Shaping a nanobody against a RelE/ParE family toxin

The target was a RelE/ParE family toxin from a type II toxin-antitoxin system of Actinospica. Its binding site lay mainly on helices, with a contribution from a strand, and mixed aromatic and aliphatic side chains with polar and acidic ones.

Target sequence: MPRHKDKETDEEQRRTYWIDWKPAAIDAATLLYREDKLGAQLVLTAVYELGDNPRPGNSANLGRGGLRRLLLGYYRVLYKVSEKNATVTVIMVAKAPHPQ

Starting nanobody: QVQLVESGGGLVQPGGRLRLSCAASGFTLFIYLRQWYRQSPGTERELVAAIRVFGGRTDYGDSVKGRFTISRDNAKTTVYLEMNSLKPEDTATYYCSATDPKGDYWGRGTQVTVSS

Predicted structure:
Amino acid sequence: MPRHKDKETDEEQRRTYWIDWKPAAIDAATLLYREDKLGAQLVLTAVYELGDNPRPGNSANLGRGGLRRLLLGYYRVLYKVSEKNATVTVIMVAKAPHPQ
Amino acid sequence: QVQLVESGGGLVQPGGRLRLSCAASGFTLFIYLRQWYRQSPGTERELVAAIRVFGGRTDYGDSVKGRFTISRDNAKTTVYLEMNSLKPEDTATYYCSATDPKGDYWGRGTQVTVSS
């Protein structure tokens, strides 16, 4: 029982989320980790912090299905939040082309 | 091949100290979580300590808070469990784990025995 949530009184408090990965996102993050280690440190730190706060201030709601985008300088993380499963699923990791 | 190797277990008197080590090798993805679990005969494995590879945040089981410390070395391949103020109740096989996006991996364990 690594995490316990009191749904009746403090549903948003103390909630933590599993971090899951789509295969393409694993590949992208692994490539980033090999070729841009400092960028990967920044991105992966922020991704795993989503487990404690899936809707940080540098993240935007993309409309439906819990889809969100995390902005980190030149990096973008597309992810989905499932409240039912207490899970954040990372869908895509990208480095923004420059200039934009 | 993925390999996790624990070391540093042994026999120690109550109130004593031990430092466990766990080296990880053979991963092709990125490891993001390192943990220590323990298990006594007839019981389920219980979480002892966890450290996030990215960000470095730690978490501890209630029965070891304030006595045990998890840390990583600068080379990022070895994690440690510093165990202070050991009690007979800490007697168990201690397992380290590492997690990458595809799954969890476990070492074979190291025995810690706290006895007079």

All structures and binding outcomes here were computed, and none came from an assay. Residues were numbered sequentially along each chain, without an antibody scheme. A script made each variant by swapping residues in the reference, the best nanobody so far.

The first variant combined T28G and R57T. Binder T28 had grazed target T30, and R57 had formed a salt bridge with target D52. Predicted binding deteriorated sharply. No reliable pose emerged, perhaps because the charge pair was lost or glycine loosened CDR1.

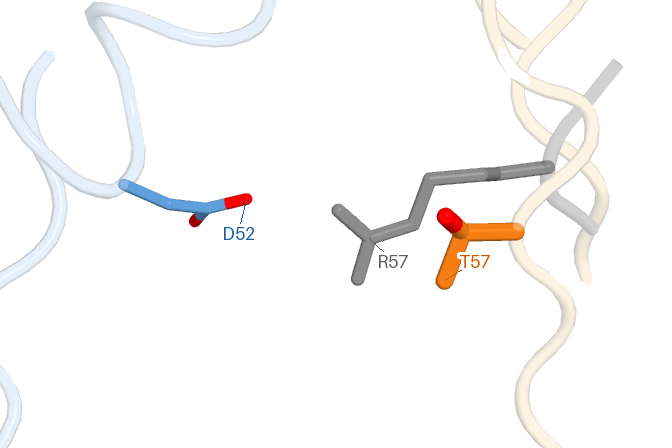
R57T beside target D52, with the old side chain gray, the new one orange and the target blue. The close-ups each come from a single predicted structure, whose polar contacts are dashed; the text follows the consensus of the predictions, so the two can differ.

Next came L29S, Y32W, R52K and D59E. Binder L29 had touched target I26 and T30, Y32 had rested on target Y48, and R52 had bonded to target D52 and the Y48 backbone. D59 had no steady partner. Computed affinity fell far below the reference. The model gave no trustworthy placement, leaving the responsible swap unknown.

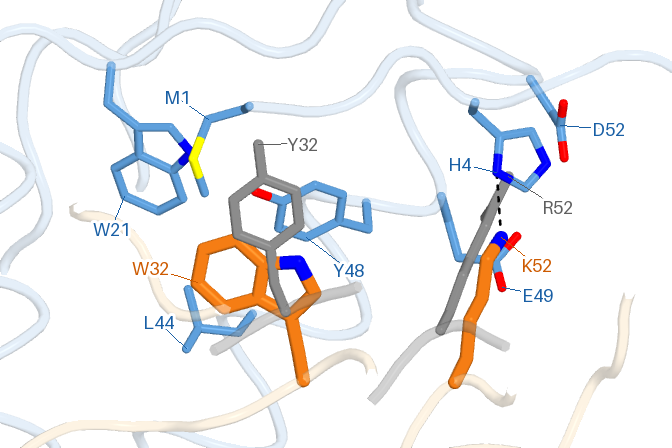
R52K and Y32W near target W21, Y48 and D52.

L29S was then paired with F30A, at a CDR1 ring that had nestled among target W21, A29, T30, Y33 and L44. The variant was predicted to perform far worse than the reference. Its pose was uncertain, plausibly because both swaps stripped away nonpolar surface.

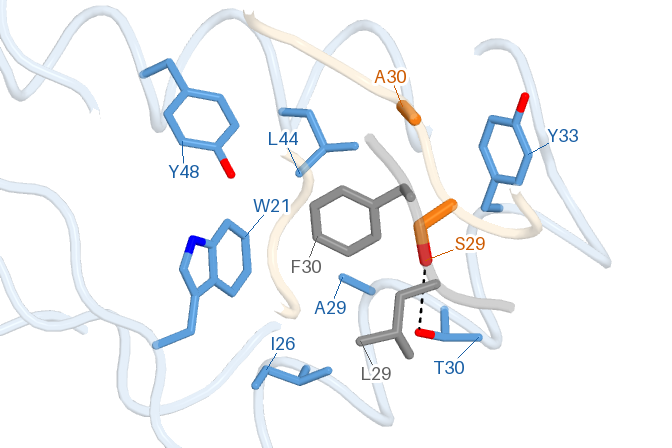
F30A and L29S among target W21, I26, T30 and L44.

T28V and F54W changed the residue grazing target T30 and a CDR2 ring lying against target Y33, Q41, L44 and T45. Modelled binding deteriorated greatly. No dependable complex resulted, although the larger indole may have fitted poorly.

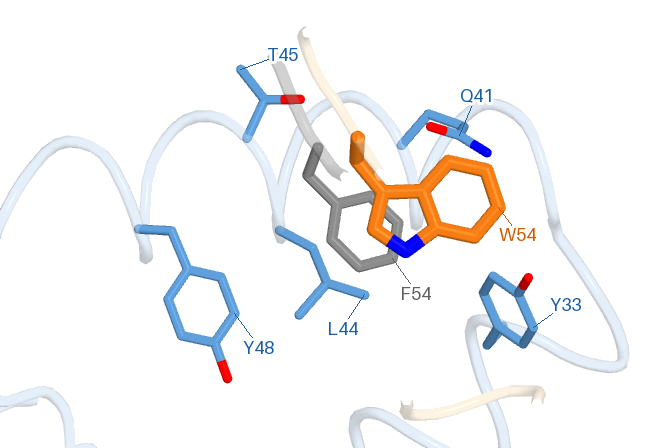
F54W overlaid on the earlier pose, beside target Y33, Q41, L44 and T45.

L29F, F30L and Y32P altered CDR1 residues that had touched target I26, W21 and Y48 respectively, while G55K replaced a glycine brushing target T45. Predicted affinity dropped steeply. The pose was unresolved, and proline may have distorted a loop whose packing had also changed.

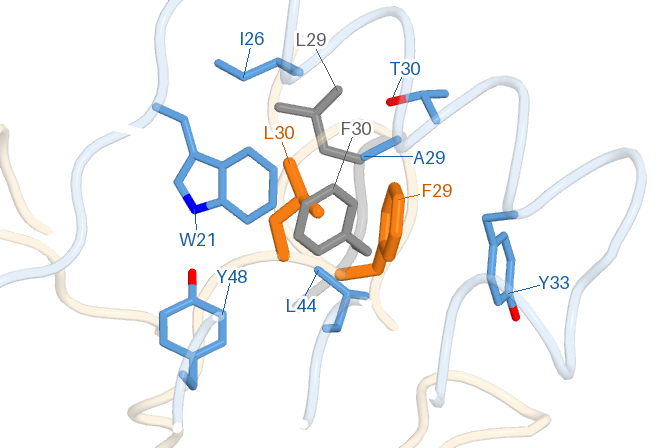
F30L and L29F near target W21, I26, T30 and Y33.

Another variant joined F54L, at the ring against target L44 and T45, with T99P, at a CDR3 position without steady contact. It performed far worse in the prediction. With no credible pose, a lost ring and a bent CDR3 both remained possible causes.

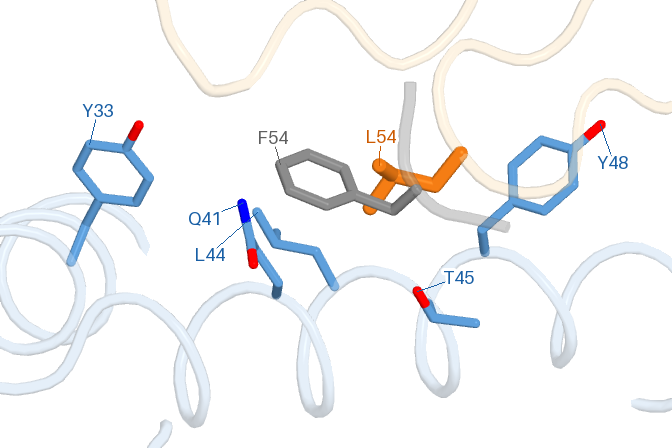
F54L beside target Y33, Q41, L44 and T45.

F30A, R52A, F54Q and R57H replaced the rings touching target L44 and the arginines paired with target D52. Computed binding weakened severely. The nanobody could not be placed reliably, probably reflecting the joint loss of nonpolar packing and positive charge.

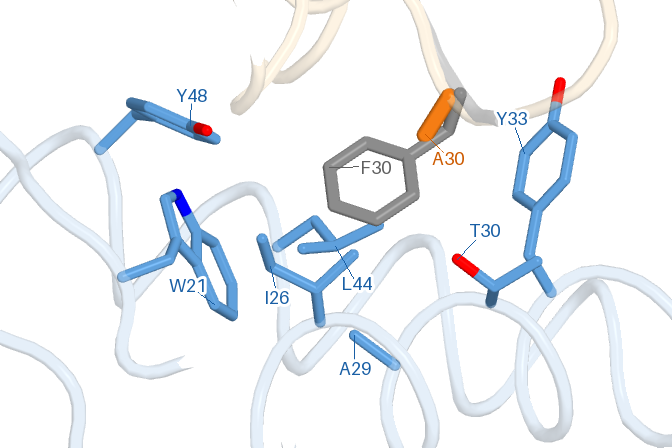
F30A overlaid on the earlier pose, among target W21, A29, Y33 and L44.

Y32N, F54Y, G55T and K102Y followed. Binder Y32 had touched target Y48, F54 had spanned target Y33, Q41, L44 and T45, G55 had brushed target T45, and K102 had leaned on target I26. Predicted affinity increased, and this variant became the reference.

The pose shifted. Binder N32 kept contact with target Y48, Y54 lay on target L44, T45 and Y48, T55 reached target E49, and Y102 stayed on target I26. In CDR1, F27 gained target T30 and Y33, while L29 left target I26 and T30 for Y33, which binder F30 released. The benefit may have come from this broader reseating, and no single swap could be credited.

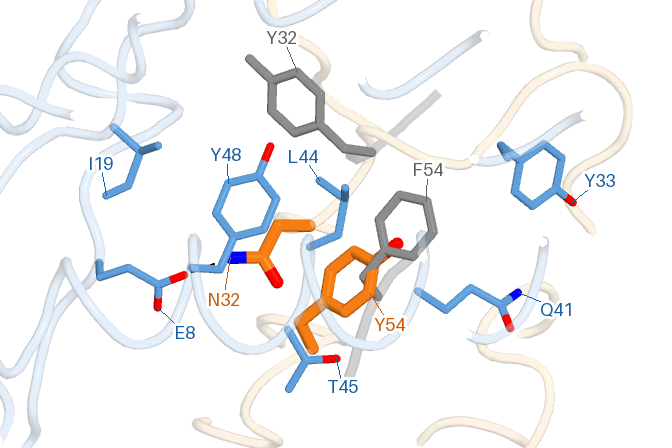
F54Y and Y32N near target L44, T45 and Y48.

The new reference received F27Y, F30H, N32D and R52Y. Binder F27 had touched target T30 and Y33, N32 target Y48, and R52 target E8. F30 now sat among target W21, I26, A29 and L44, its backbone hydrogen bonded to target Y48. The variant was expected to perform far worse. No convincing pose was found, possibly because a more polar CDR1 suited this nonpolar patch poorly.

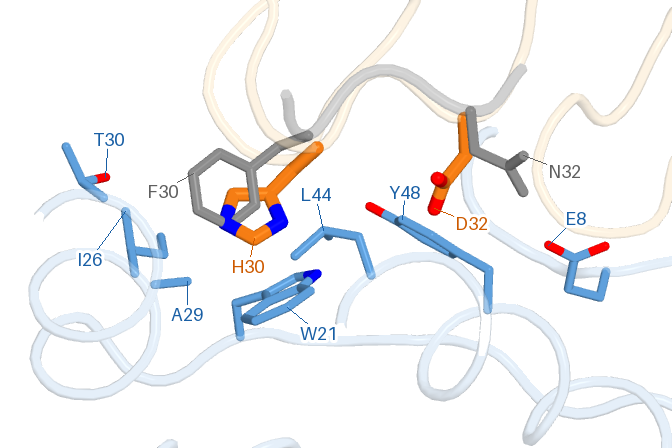
F30H and N32D overlaid on the earlier pose, near target W21, I26, L44 and Y48.

L29G and P101G changed a leucine against target Y33, A40 and L44 and a CDR3 proline against target M1, W21 and I26. Predicted binding deteriorated markedly. The placement was unreliable, and glycine probably both removed packing and made the loops more flexible.

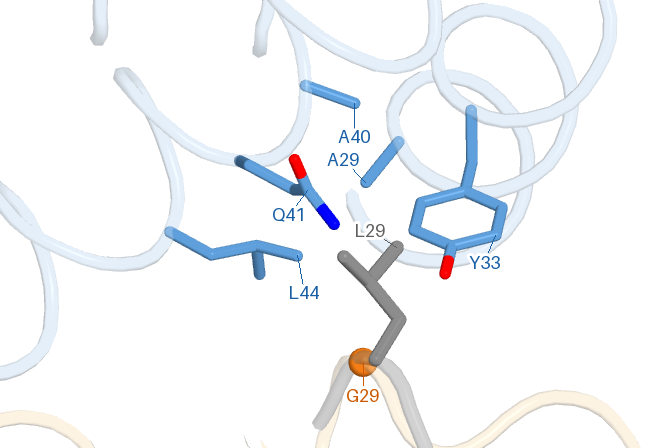
L29G beside target Y33, A40 and L44.

The next variant carried F27V, L29I, N32I and T99S. Binder F27 and L29 had shared target Y33, N32 had touched target Y48, and T99 had met target M1. Modelled affinity decreased greatly. No clear pose explained this, though side chains branching close to the backbone may have fitted CDR1 badly.

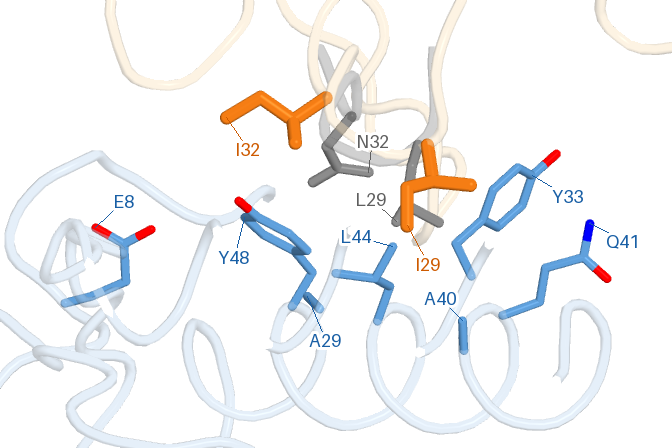
L29I and N32I near target Y33, A40, L44 and Y48.

Y102R and D104E both lay in CDR3, where Y102 had touched target I26 and D104 had no steady partner. The variant was predicted to outperform the reference, and both swaps were carried forward. The pose shifted, but neither new residue held a steady target contact, so the contacts did not explain the gain.

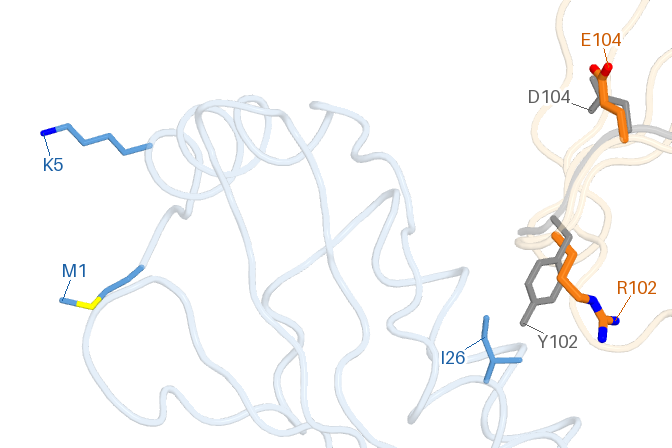
Y102R and D104E with target M1, K5 and I26.

F30Y and T55S changed the ring among target W21, I26, A29 and L44 and the threonine on target E49. Computed binding deteriorated sharply. Binder Y30 kept the old contacts and added hydrogen bonds to target T30 and the backbones of target I26 and T30, while S55 lost target E49. The new bonds may not have repaid the cost of taking a hydroxyl out of water, but the serine could also have been responsible.

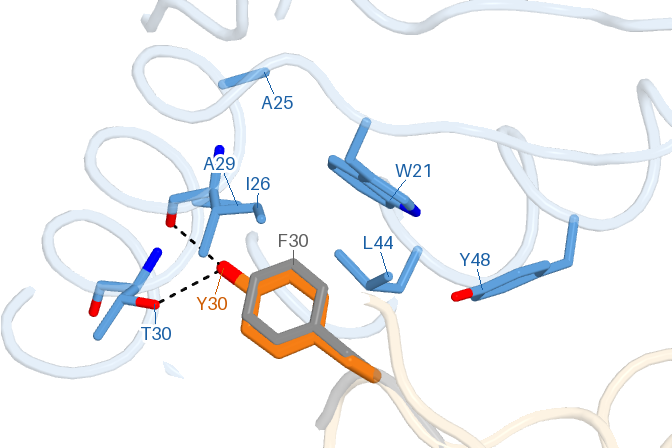
F30Y among target W21, I26, A29, T30 and L44.

F30W, R52F, Y54F and T55W came together. Binder F30 had occupied the patch by target W21, R52 had skimmed target W18, Y54 had covered target L44, T45 and Y48, and T55 had met target E49. Predicted affinity fell far below the reference. The nanobody took a different pose, with W30 on target Q41, T45 and Y48, F52 on target T30 and Y33, F54 on target L44 and Y48, and W55 in the patch F30 had held. Aromatic bulk apparently could not substitute for the earlier fit.

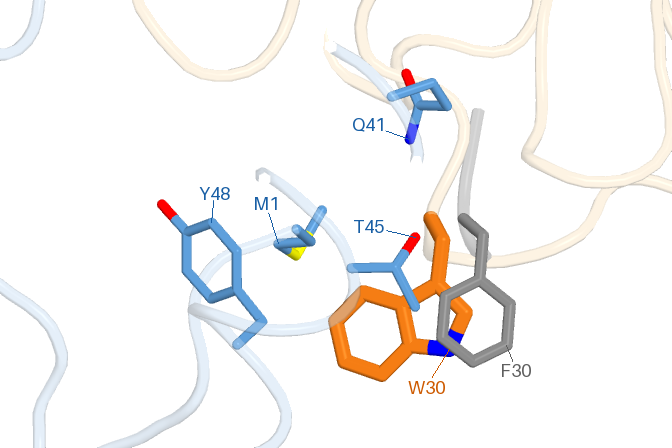
F30W near target Q41, T45 and Y48, with the old binder overlaid on the new pose.

L29Y, F30L, N32L and P101T were then introduced. Binder L29 had touched target Y33, A40 and L44, F30 and P101 had shared target W21 and I26, and N32 had met target Y48. The variant was modelled to perform far worse. Its pose was doubtful, and loss of the F30 ring was one plausible cause among several.

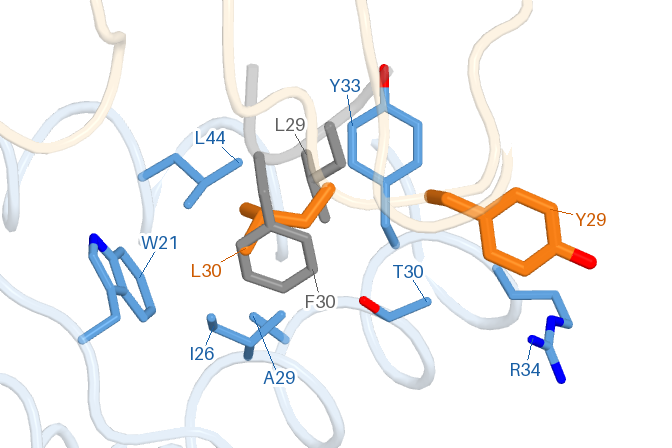
F30L and L29Y near target W21, I26, Y33 and L44.

T55Y and P101L replaced the threonine on target E49 and the proline on target W21 and I26. Predicted binding deteriorated, though less severely than in the preceding variant. Binder Y55 reached target Y48, E49 and D52, and L101 kept the proline's partners. These contacts did not explain the decline, which may have involved losing proline's rigidity.

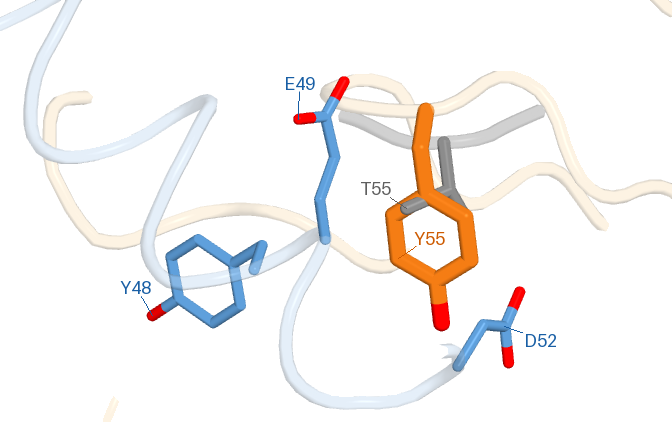
T55Y beside target Y48, E49 and D52.

L29M, F30L, N32T and R57I changed the CDR1 residues on target Y33, W21 and Y48 respectively, and the arginine paired with target D52. Computed affinity decreased steeply. No reliable pose remained, perhaps because altered packing coincided with loss of the salt bridge.

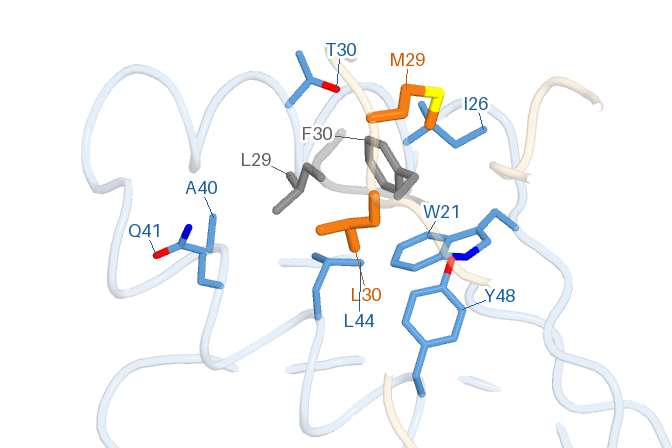
F30L and L29M overlaid on the earlier pose, near target W21, I26, A40 and L44.

The best design overall carried Y32N, F54Y, G55T, K102R and D104E. It had a confidently modelled interface and was predicted to bind far better than the starting nanobody.

Final nanobody: QVQLVESGGGLVQPGGRLRLSCAASGFTLFINLRQWYRQSPGTERELVAAIRVYTGRTDYGDSVKGRFTISRDNAKTTVYLEMNSLKPEDTATYYCSATDPRGEYWGRGTQVTVSS

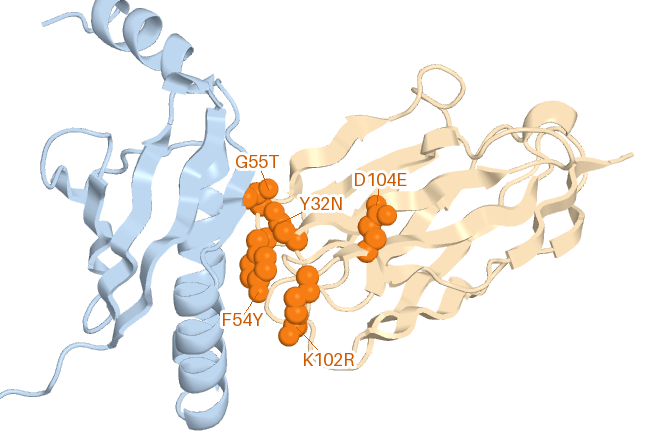
The final complex, with the target pale blue, the binder pale orange and side chains differing from the start as orange spheres.

The predictions favored a binder with a nonpolar CDR1 core: phenylalanine at 30 among target W21, I26, A29 and L44, leucine at 29 against target Y33, A40 and L44, and phenylalanine at 27 on target T30 and Y33. Around it they favored a compact asparagine at 32 and a tyrosine at 54 sharing target Y48, threonine at 55 on target E49, a positive arginine at 57 opposite target D52, and proline at 101 on target W21 and I26. Binder R102 and E104 were favored as a pair, without steady contact.

The predictions disfavored variants that trimmed the nonpolar side chains, removed the charge at 57 or crowded CDR2 with aromatics. Every variant that replaced binder F30, even with another ring, was predicted to bind far worse. Because swaps always came in groups, these preferences rested on combinations and were not established for any position alone.